The target was a DUF7000 domain-containing protein, of which the sequence used here may represent a single domain. The site considered here combined helices, strands and loops, and offered a mixture of basic, small polar and hydrophobic side chains.

Target sequence: MGSFADSMKIYQAQLQRGHIQEAYQGLMAYFRDLRAHFKQAYQEVSVSSSIYYGYMDMTYFALVPPSLQRRKLKIAIVFVHELFRFEVWLSGANRDVQTKTWRWLKESGWQKYSLASNPSAVDYVIDHVLVEAPDFRDLDALTEQIESGTLAFIREVESFFAVERGYNQSSEQS

The binder was a 75-residue miniprotein, and the changes fell in its first two helices and the loop between them. At the outset, the modelling could not place it reliably on the target.

Starting binder: NRRLDASFDAFLQRTHDFLGGMYGADMDSPEYKAFHAAAERVDDLYQKAKRNGTREDRLAYYRAVAAVYERYIDR

The predicted pose of the binder on its target:
């Protein structure tokens, strides 16, 4: 791994080519449009009034289906820059809900998607890869992949909570 | 549309920062609900201004953004 000075030389060279700027600006525009798409297509879903554009870590926005809002849970559609892929996350609205939900899922035998190994160290309870190798040449197809995967993820989460009716009562009593 | 888009991108980012990121907002609070409703109006006005391309719709959008900044973010 190079020194900070060496890394800054590489960064300067890439900035002079302009491709990093085009890529980041394109990603911002894509996320703006993706968020707008979900907002327009799913009017019963509360789509966040914000986007985290990020600092080369991740870019995301959140959405909250009514069933998850009652449980104080939310969904994030995330681009993880270093892994260069789209993911969907189930997260608590706060850290307390996230820890309680994680514990309940673990104790109830959740195995559909990856359960976080330590919910205090990450920003999700469950994560799932939506698009492992995104193709930015066809944004309509990319959006269809993200949308289809996100809906399937939400369906699996909602179905699991519906079968395990006791979770709601236990969580609300805590 | 480039200037309009840049304004809305900044609005979306500042909203995220104002809400304290992933875990900053109490989504059940009246304060969050009021802010969210105001931000939804900004979003609707942005989409209309982008779709229609008129000066009137852009001014309505900019006025709404300024109102949110003044009331909630730049207090």

Every structure and every effect on binding described here was predicted by computation, not measured. Each mutant was made from the best design so far, called the parent sequence, and compared with it.

The first mutant combined F8Q in helix 1 with E40Q in helix 2, where neither old residue had known partners. It scored about level with the parent sequence, which was retained. The mutant did adopt a defined position, with Q8 against target R32 and Q40 hydrogen-bonded to target K39 and the V47 backbone, but these contacts brought no computed advantage.

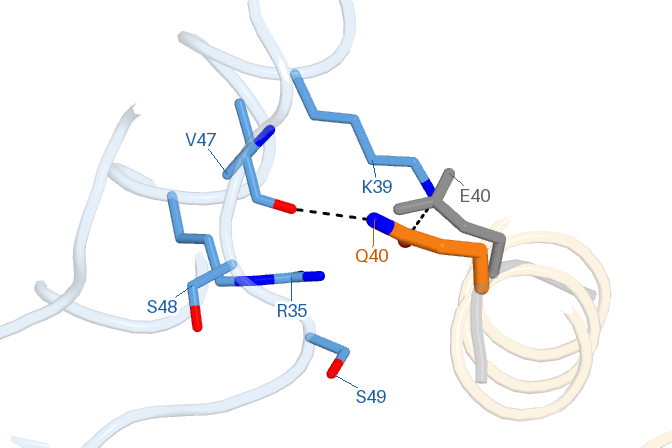
E40Q is shown with the old side chain in gray, the new one in orange, and target residues including R35, K39 and V47 in blue. These views use one predicted model apiece and draw its polar contacts as dashes; the description keeps to bonds found in a majority of the models.

Next, L12K in helix 1 and F35S in helix 2 replaced two hydrophobic residues, their contacts still undefined, with polar ones. The pair was computed to be unfavorable. No reliable complex emerged, so a loss of hydrophobic packing is only a possible explanation.

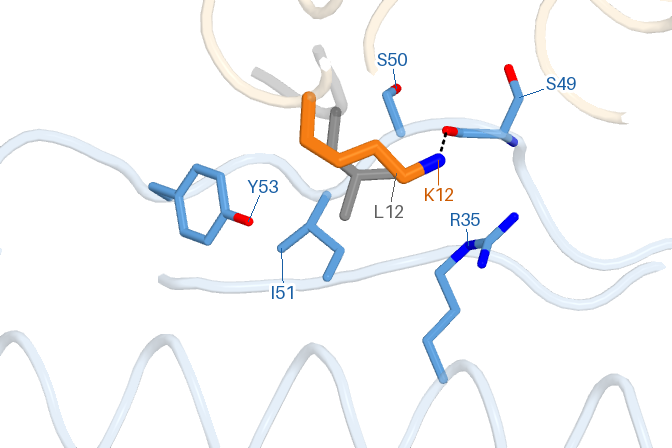
Binder change L12K appears beside target R35, S50 and I51.

Y23F removed a hydroxyl from the loop of the same unplaced binder, while A39V and D44N altered helix 2. This mutant scored below the parent sequence. Its placement was also uncertain, leaving no contacts to account for the result.

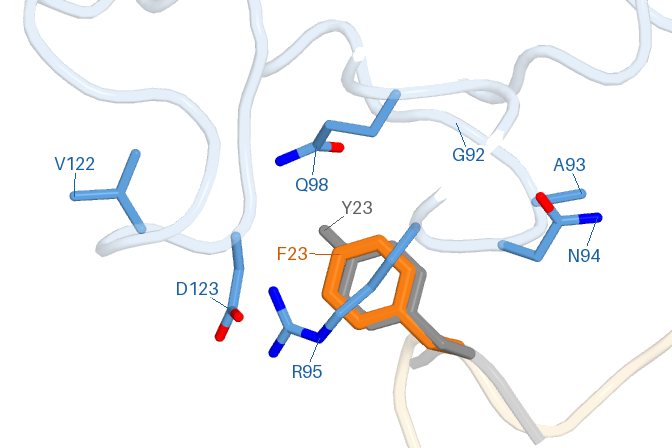
Y23F is drawn with target N94, R95, Q98 and D123.

F8Q was then paired with D9S, removing a ring and an adjacent negative charge from helix 1. The combination was computed to be unfavorable and gave no settled binding geometry. F8Q had a different companion in the first mutant, so its own effect remained unknown.

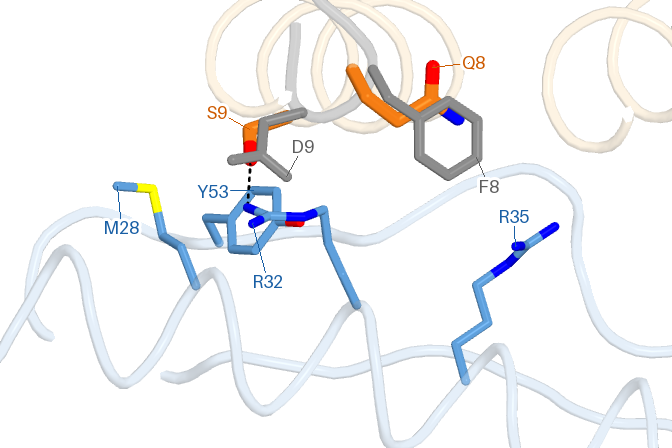
F8Q and D9S are shown near target M28, R32 and R35.

Another mutant carried F8Y, D9H and M22Y, all at helix 1 positions without established contacts. It scored below the parent sequence, which remained the starting binder. Neither could be docked with confidence, and the reason was unclear.

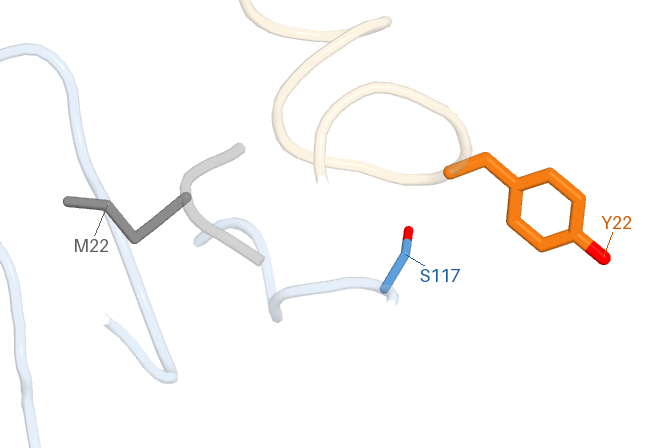
M22Y appears with target S117, the old binder overlaid on the new pose.

T15A shortened a side chain in helix 1, and A25R put a long, basic one in the loop; neither old residue had assignable partners. Together they were computed to be favorable, and both were carried forward. The binder now had a defined position, in which A15 rested against target S50 and R25 made no consistent contact. Alanine may have helped by favoring the helix and allowing a close approach, although the two changes were not separated.

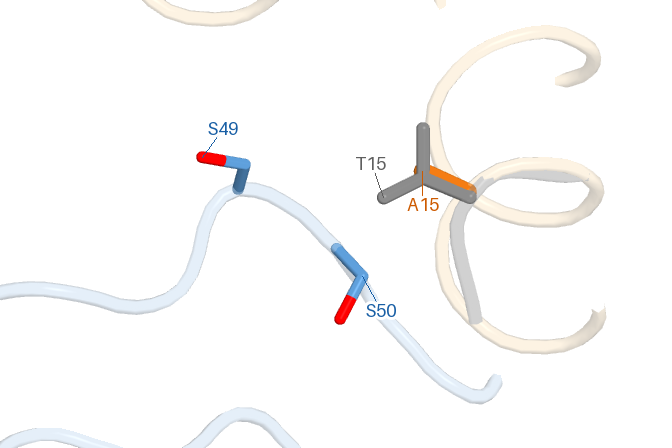
T15A is shown next to target S49 and S50.

Y23Q was tested alone. The loop tyrosine had lain against target G92, N94, R95, Q98 and D123, with hydrogen bonds to Q98 and the D123 backbone. The mutant scored above the parent sequence and replaced it. Q23 hydrogen-bonded to target R95, Q98 and the G92 backbone, and touched A93 and N94. Next door, binder M22 gained contact with target A62 and A76, while losing contact with W89 and a backbone hydrogen bond to Y60. A flexible amide, able to donate and accept hydrogen bonds, probably suited this polar patch better than a bulky ring.

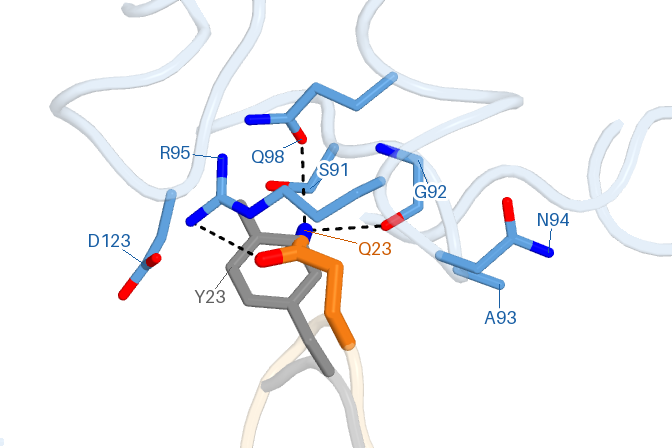
Y23Q is drawn among target G92, A93, N94, R95 and Q98.

Two histidines were exchanged in H16Y and H36K. In helix 1, H16 had packed against target I51, Y52 and Y60; in helix 2, H36 had hydrogen-bonded to target S49. The result was computed to be strongly unfavorable, and the binder lost its defined position. The larger tyrosine may have crowded the target's aromatic residues, though this mutant alone could not show which change was responsible.

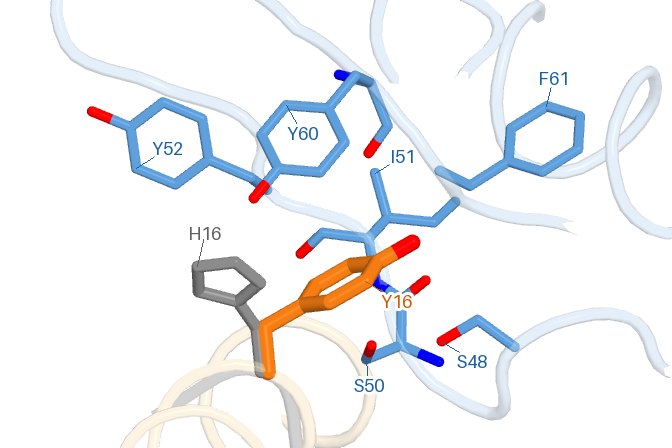
H16Y, overlaid on the earlier pose, is shown with target I51, Y52 and Y60.

H36K appeared again, now with L19E in helix 1 and Q23I in the loop. L19 had only grazed target S50, Q23 had bonded to the patch around target R95, and H36 to target S49. This mutant scored above the parent sequence, and all three changes were kept.

E19 lay against target S48 and S49 and hydrogen-bonded to the S50 side chain and the backbone of S49 and S50. I23 sat on a different patch, target S48 and K74, while K36 kept the bond to target S49 and added one to the V47 backbone. Binder L12 and F35 gained contacts with target R32 and S49, respectively, and binder M22 lost its contacts with target Y60, A62 and K74. A carboxylate is a natural partner for the hydroxyls and backbone amides of a serine-rich loop, which may explain part of the gain. The presence of K36 here also made H16Y the likelier cause of the preceding loss.

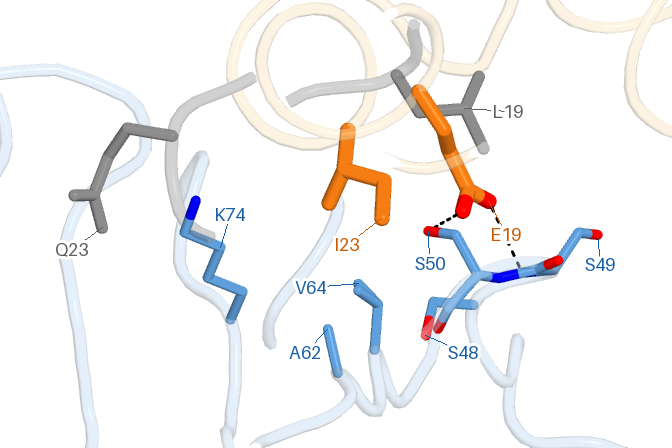
L19E and Q23I appear with target S48, S49, S50 and K74, the old binder overlaid on the new pose.

Q13W, G24F and A39Q each added bulk. Q13 in helix 1 had leaned on target Y53, whereas G24 in the loop and A39 in helix 2 had only brushed target A93 and S49, respectively. The mutant scored far below the parent sequence and could not be placed reliably. Crowding, or the loss of glycine's flexibility, may have been responsible.

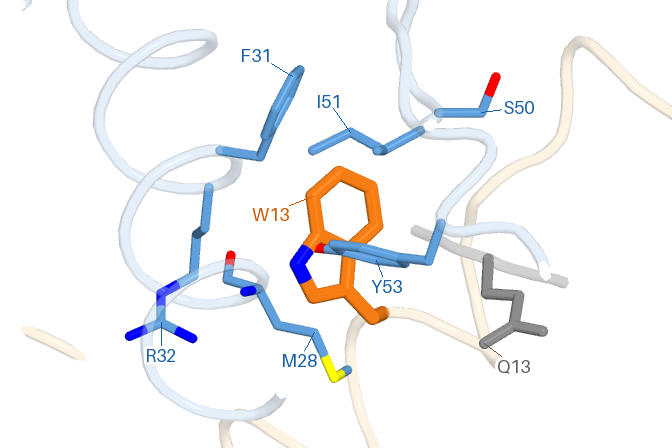
Q13W is superimposed on the earlier pose near target M28, R32 and Y53.

E19R reversed the charge of the residue bonded to the target's serine loop, and F35D put an acid where a helix 2 ring had met target S49. These changes were computed to be highly unfavorable, with no dependable complex. Arginine cannot accept hydrogen bonds as glutamate does, a plausible cause, but removing the ring could also have mattered.

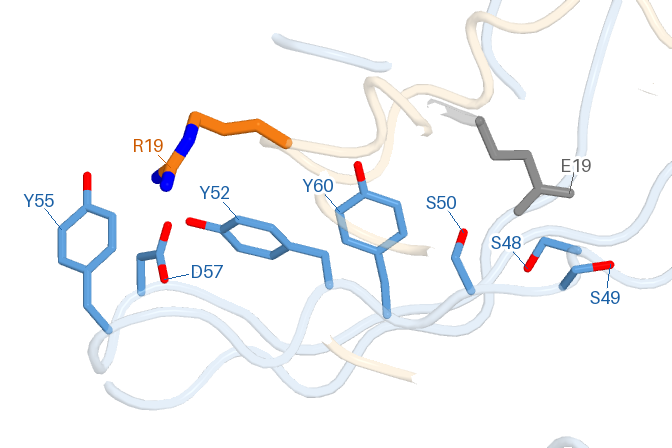
E19R is set on the earlier pose beside target S48, S49, S50 and Y52.

In helix 1, D5S, Q13Y and E19Q were made together. D5 had formed a salt bridge with target R32, Q13 had touched target Y53, and E19 had engaged target S48 through S50. The mutant scored far below the parent sequence, and its position became uncertain. The removal of two negative charges facing a site rich in basic residues and hydrogen-bond donors was a likely contributor.

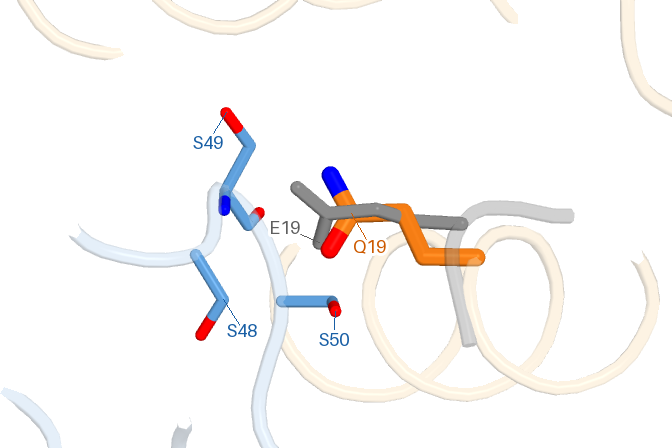
E19Q is shown on the earlier pose with target S48, S49 and S50.

The next changes were M27T in the loop and A39T and K50Y in helix 2. M27 had packed against target V64 and Q69, A39 had scarcely reached target S49, and K50 had sat near the like charge of target R32. Despite removing that possible repulsion, the set was computed to be very unfavorable. No clear binding arrangement remained; perhaps threonine was too short to replace methionine, or was poorly tolerated in the helix.

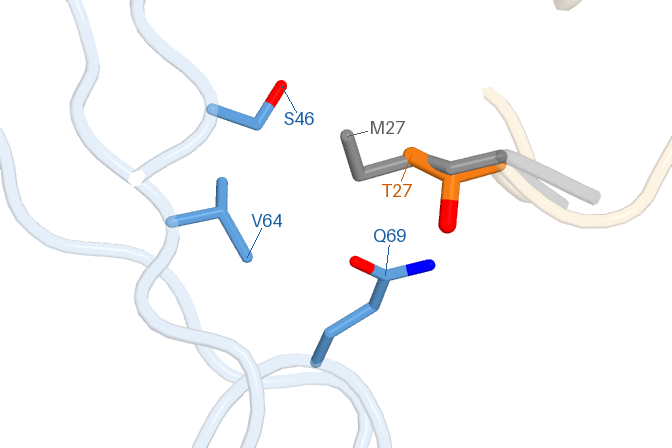
M27T, placed on the earlier pose, appears with target S46, V64 and Q69.

I23K, E40K and D44W made the binder more positive. I23 had contacted target S48 and K74, E40 had formed a salt bridge with target K39, and D44 had lightly touched that same lysine. This mutant scored far below the parent sequence and had no trustworthy placement. Both new lysines would have faced target lysines, so repulsion was a reasonable inference, although the tryptophan's effect was unknown.

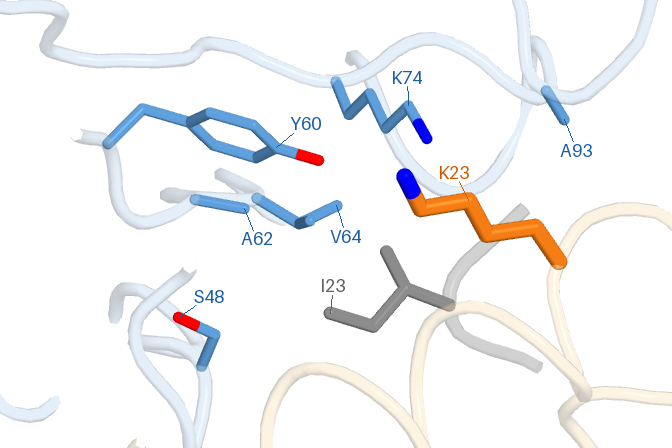
I23K is overlaid on the earlier pose among target S48, A62 and K74.

R25Q removed a loop charge that had made only glancing contact with target K72 and A93, and E40D shortened the acid paired with target K39. Computed to be favorable, this mutant became the parent sequence. Q25 hydrogen-bonded to target N94 and, through its own backbone, to target K72, while D40 preserved the salt bridge. Binder I23 gained contact with target A62, and binder H16 lost contact with target I51. A neutral amide may have fitted better than arginine beside a target lysine, but neither change was tested alone.

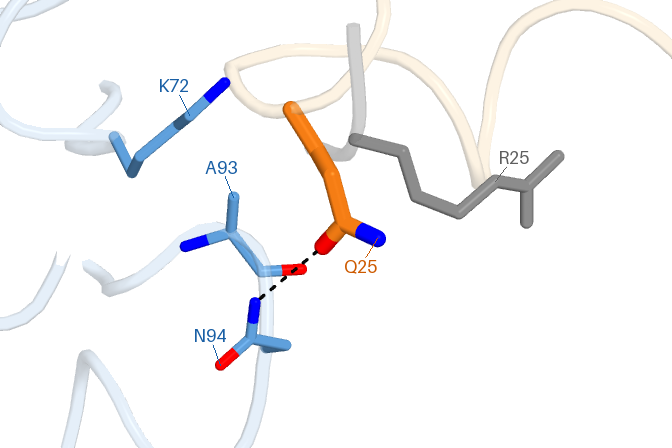
R25Q is drawn with target K72, A93 and N94.

E19Q and M27L roughly preserved side-chain size at the contacts with the target's serine loop and with target V64 and Q69. The pair scored far below the parent sequence. Q19 retained only a faint contact with target S50, and L27 lay against target A93 instead. Binder I23 lost target A62 and K74, and Q25 lost its bond to target N94; new contacts from binder L12, H16 and M22 did not compensate. This suggested that the serine loop preferred a carboxylate to an amide, though M27L may have shared the blame.

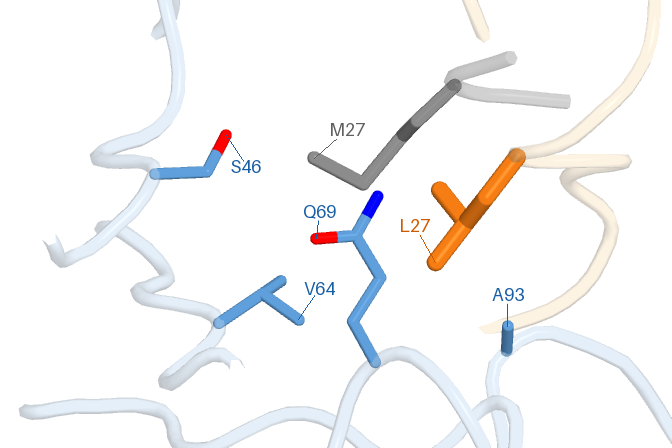
M27L appears with target V64, Q69 and A93.

I23F, made alone, put a ring where isoleucine had fitted against target S48, A62 and K74. It was computed to be unfavorable. F23 occupied the patch once used by tyrosine, comprising target G92, N94, R95, Q98 and D123, but formed no hydrogen bonds there. Binder M22 regained target Y60 and K74, while binder D9, H16 and Q25 lost their respective contacts with target M28, Y60 and N94. The ring was probably too large for isoleucine's place and shifted the wider interface.

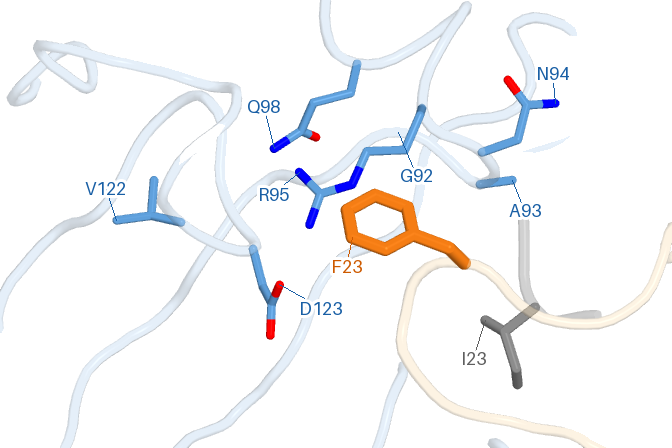
I23F is shown with target G92, N94, R95, Q98 and D123, the old binder overlaid on the new pose.

L12K, K36T and Y46Q involved both helices. L12 had packed against target R32, R35 and I51, sharing a backbone hydrogen bond with I51. K36 had bonded to target S49 and the V47 backbone, and Y46 had both lain against and hydrogen-bonded to target R32. The mutant scored far below the parent sequence, and a defined complex was no longer predicted. A lysine beside two target arginines may have been repelled, and the shorter residues at binder positions 36 and 46 may have fallen short of their partners.

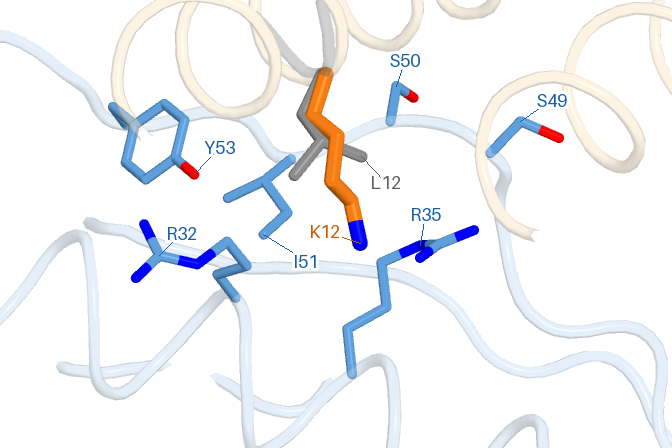
L12K is superimposed on the earlier pose near target R32, R35 and I51.

The best design overall was therefore the one produced by R25Q and E40D. Relative to the starting binder it carried T15A, L19E, Y23I, A25Q, H36K and E40D. It scored far above the start, and its interface was predicted with confidence.

Final binder: NRRLDASFDAFLQRAHDFEGGMIGQDMDSPEYKAFKAAADRVDDLYQKAKRNGTREDRLAYYRAVAAVYERYIDR

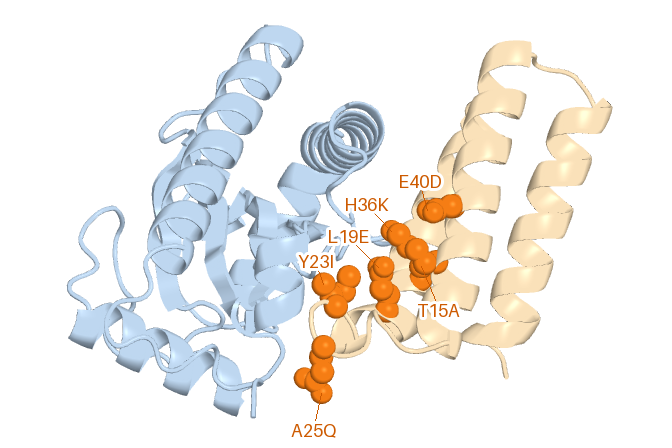
The whole final complex is shown with the target in pale blue, the binder in pale orange, and side chains that differ from the start as orange spheres.

Against this target, the predictions favored acidic residues facing the basic helix: binder D5 and D9 paired with target R32, D43 with target R35, and D40 with target K39. Binder F8, L12 and Y46 supplied hydrophobic and aromatic packing around target R32. Along the target's serine loop, the favored combination was a small residue at binder position 15, a carboxylate at 19, a ring at 35 and a hydrogen-bond donor at 36, with Q13 and H16 meeting the target's nearby tyrosines. In the binder's loop, it was an aliphatic side chain at 23, a neutral amide at 25 and methionine at 27, with D28 hydrogen-bonded to target Q69.

The clearest feature to avoid, supported by single changes, was an aromatic ring at binder position 23. With less certainty, because the changes came in groups, the predictions also disfavored replacing binder E19 or M27, placing larger rings at 13 or 16, and putting positive charges at 12, 23 or 40, opposite the target's own arginines and lysines.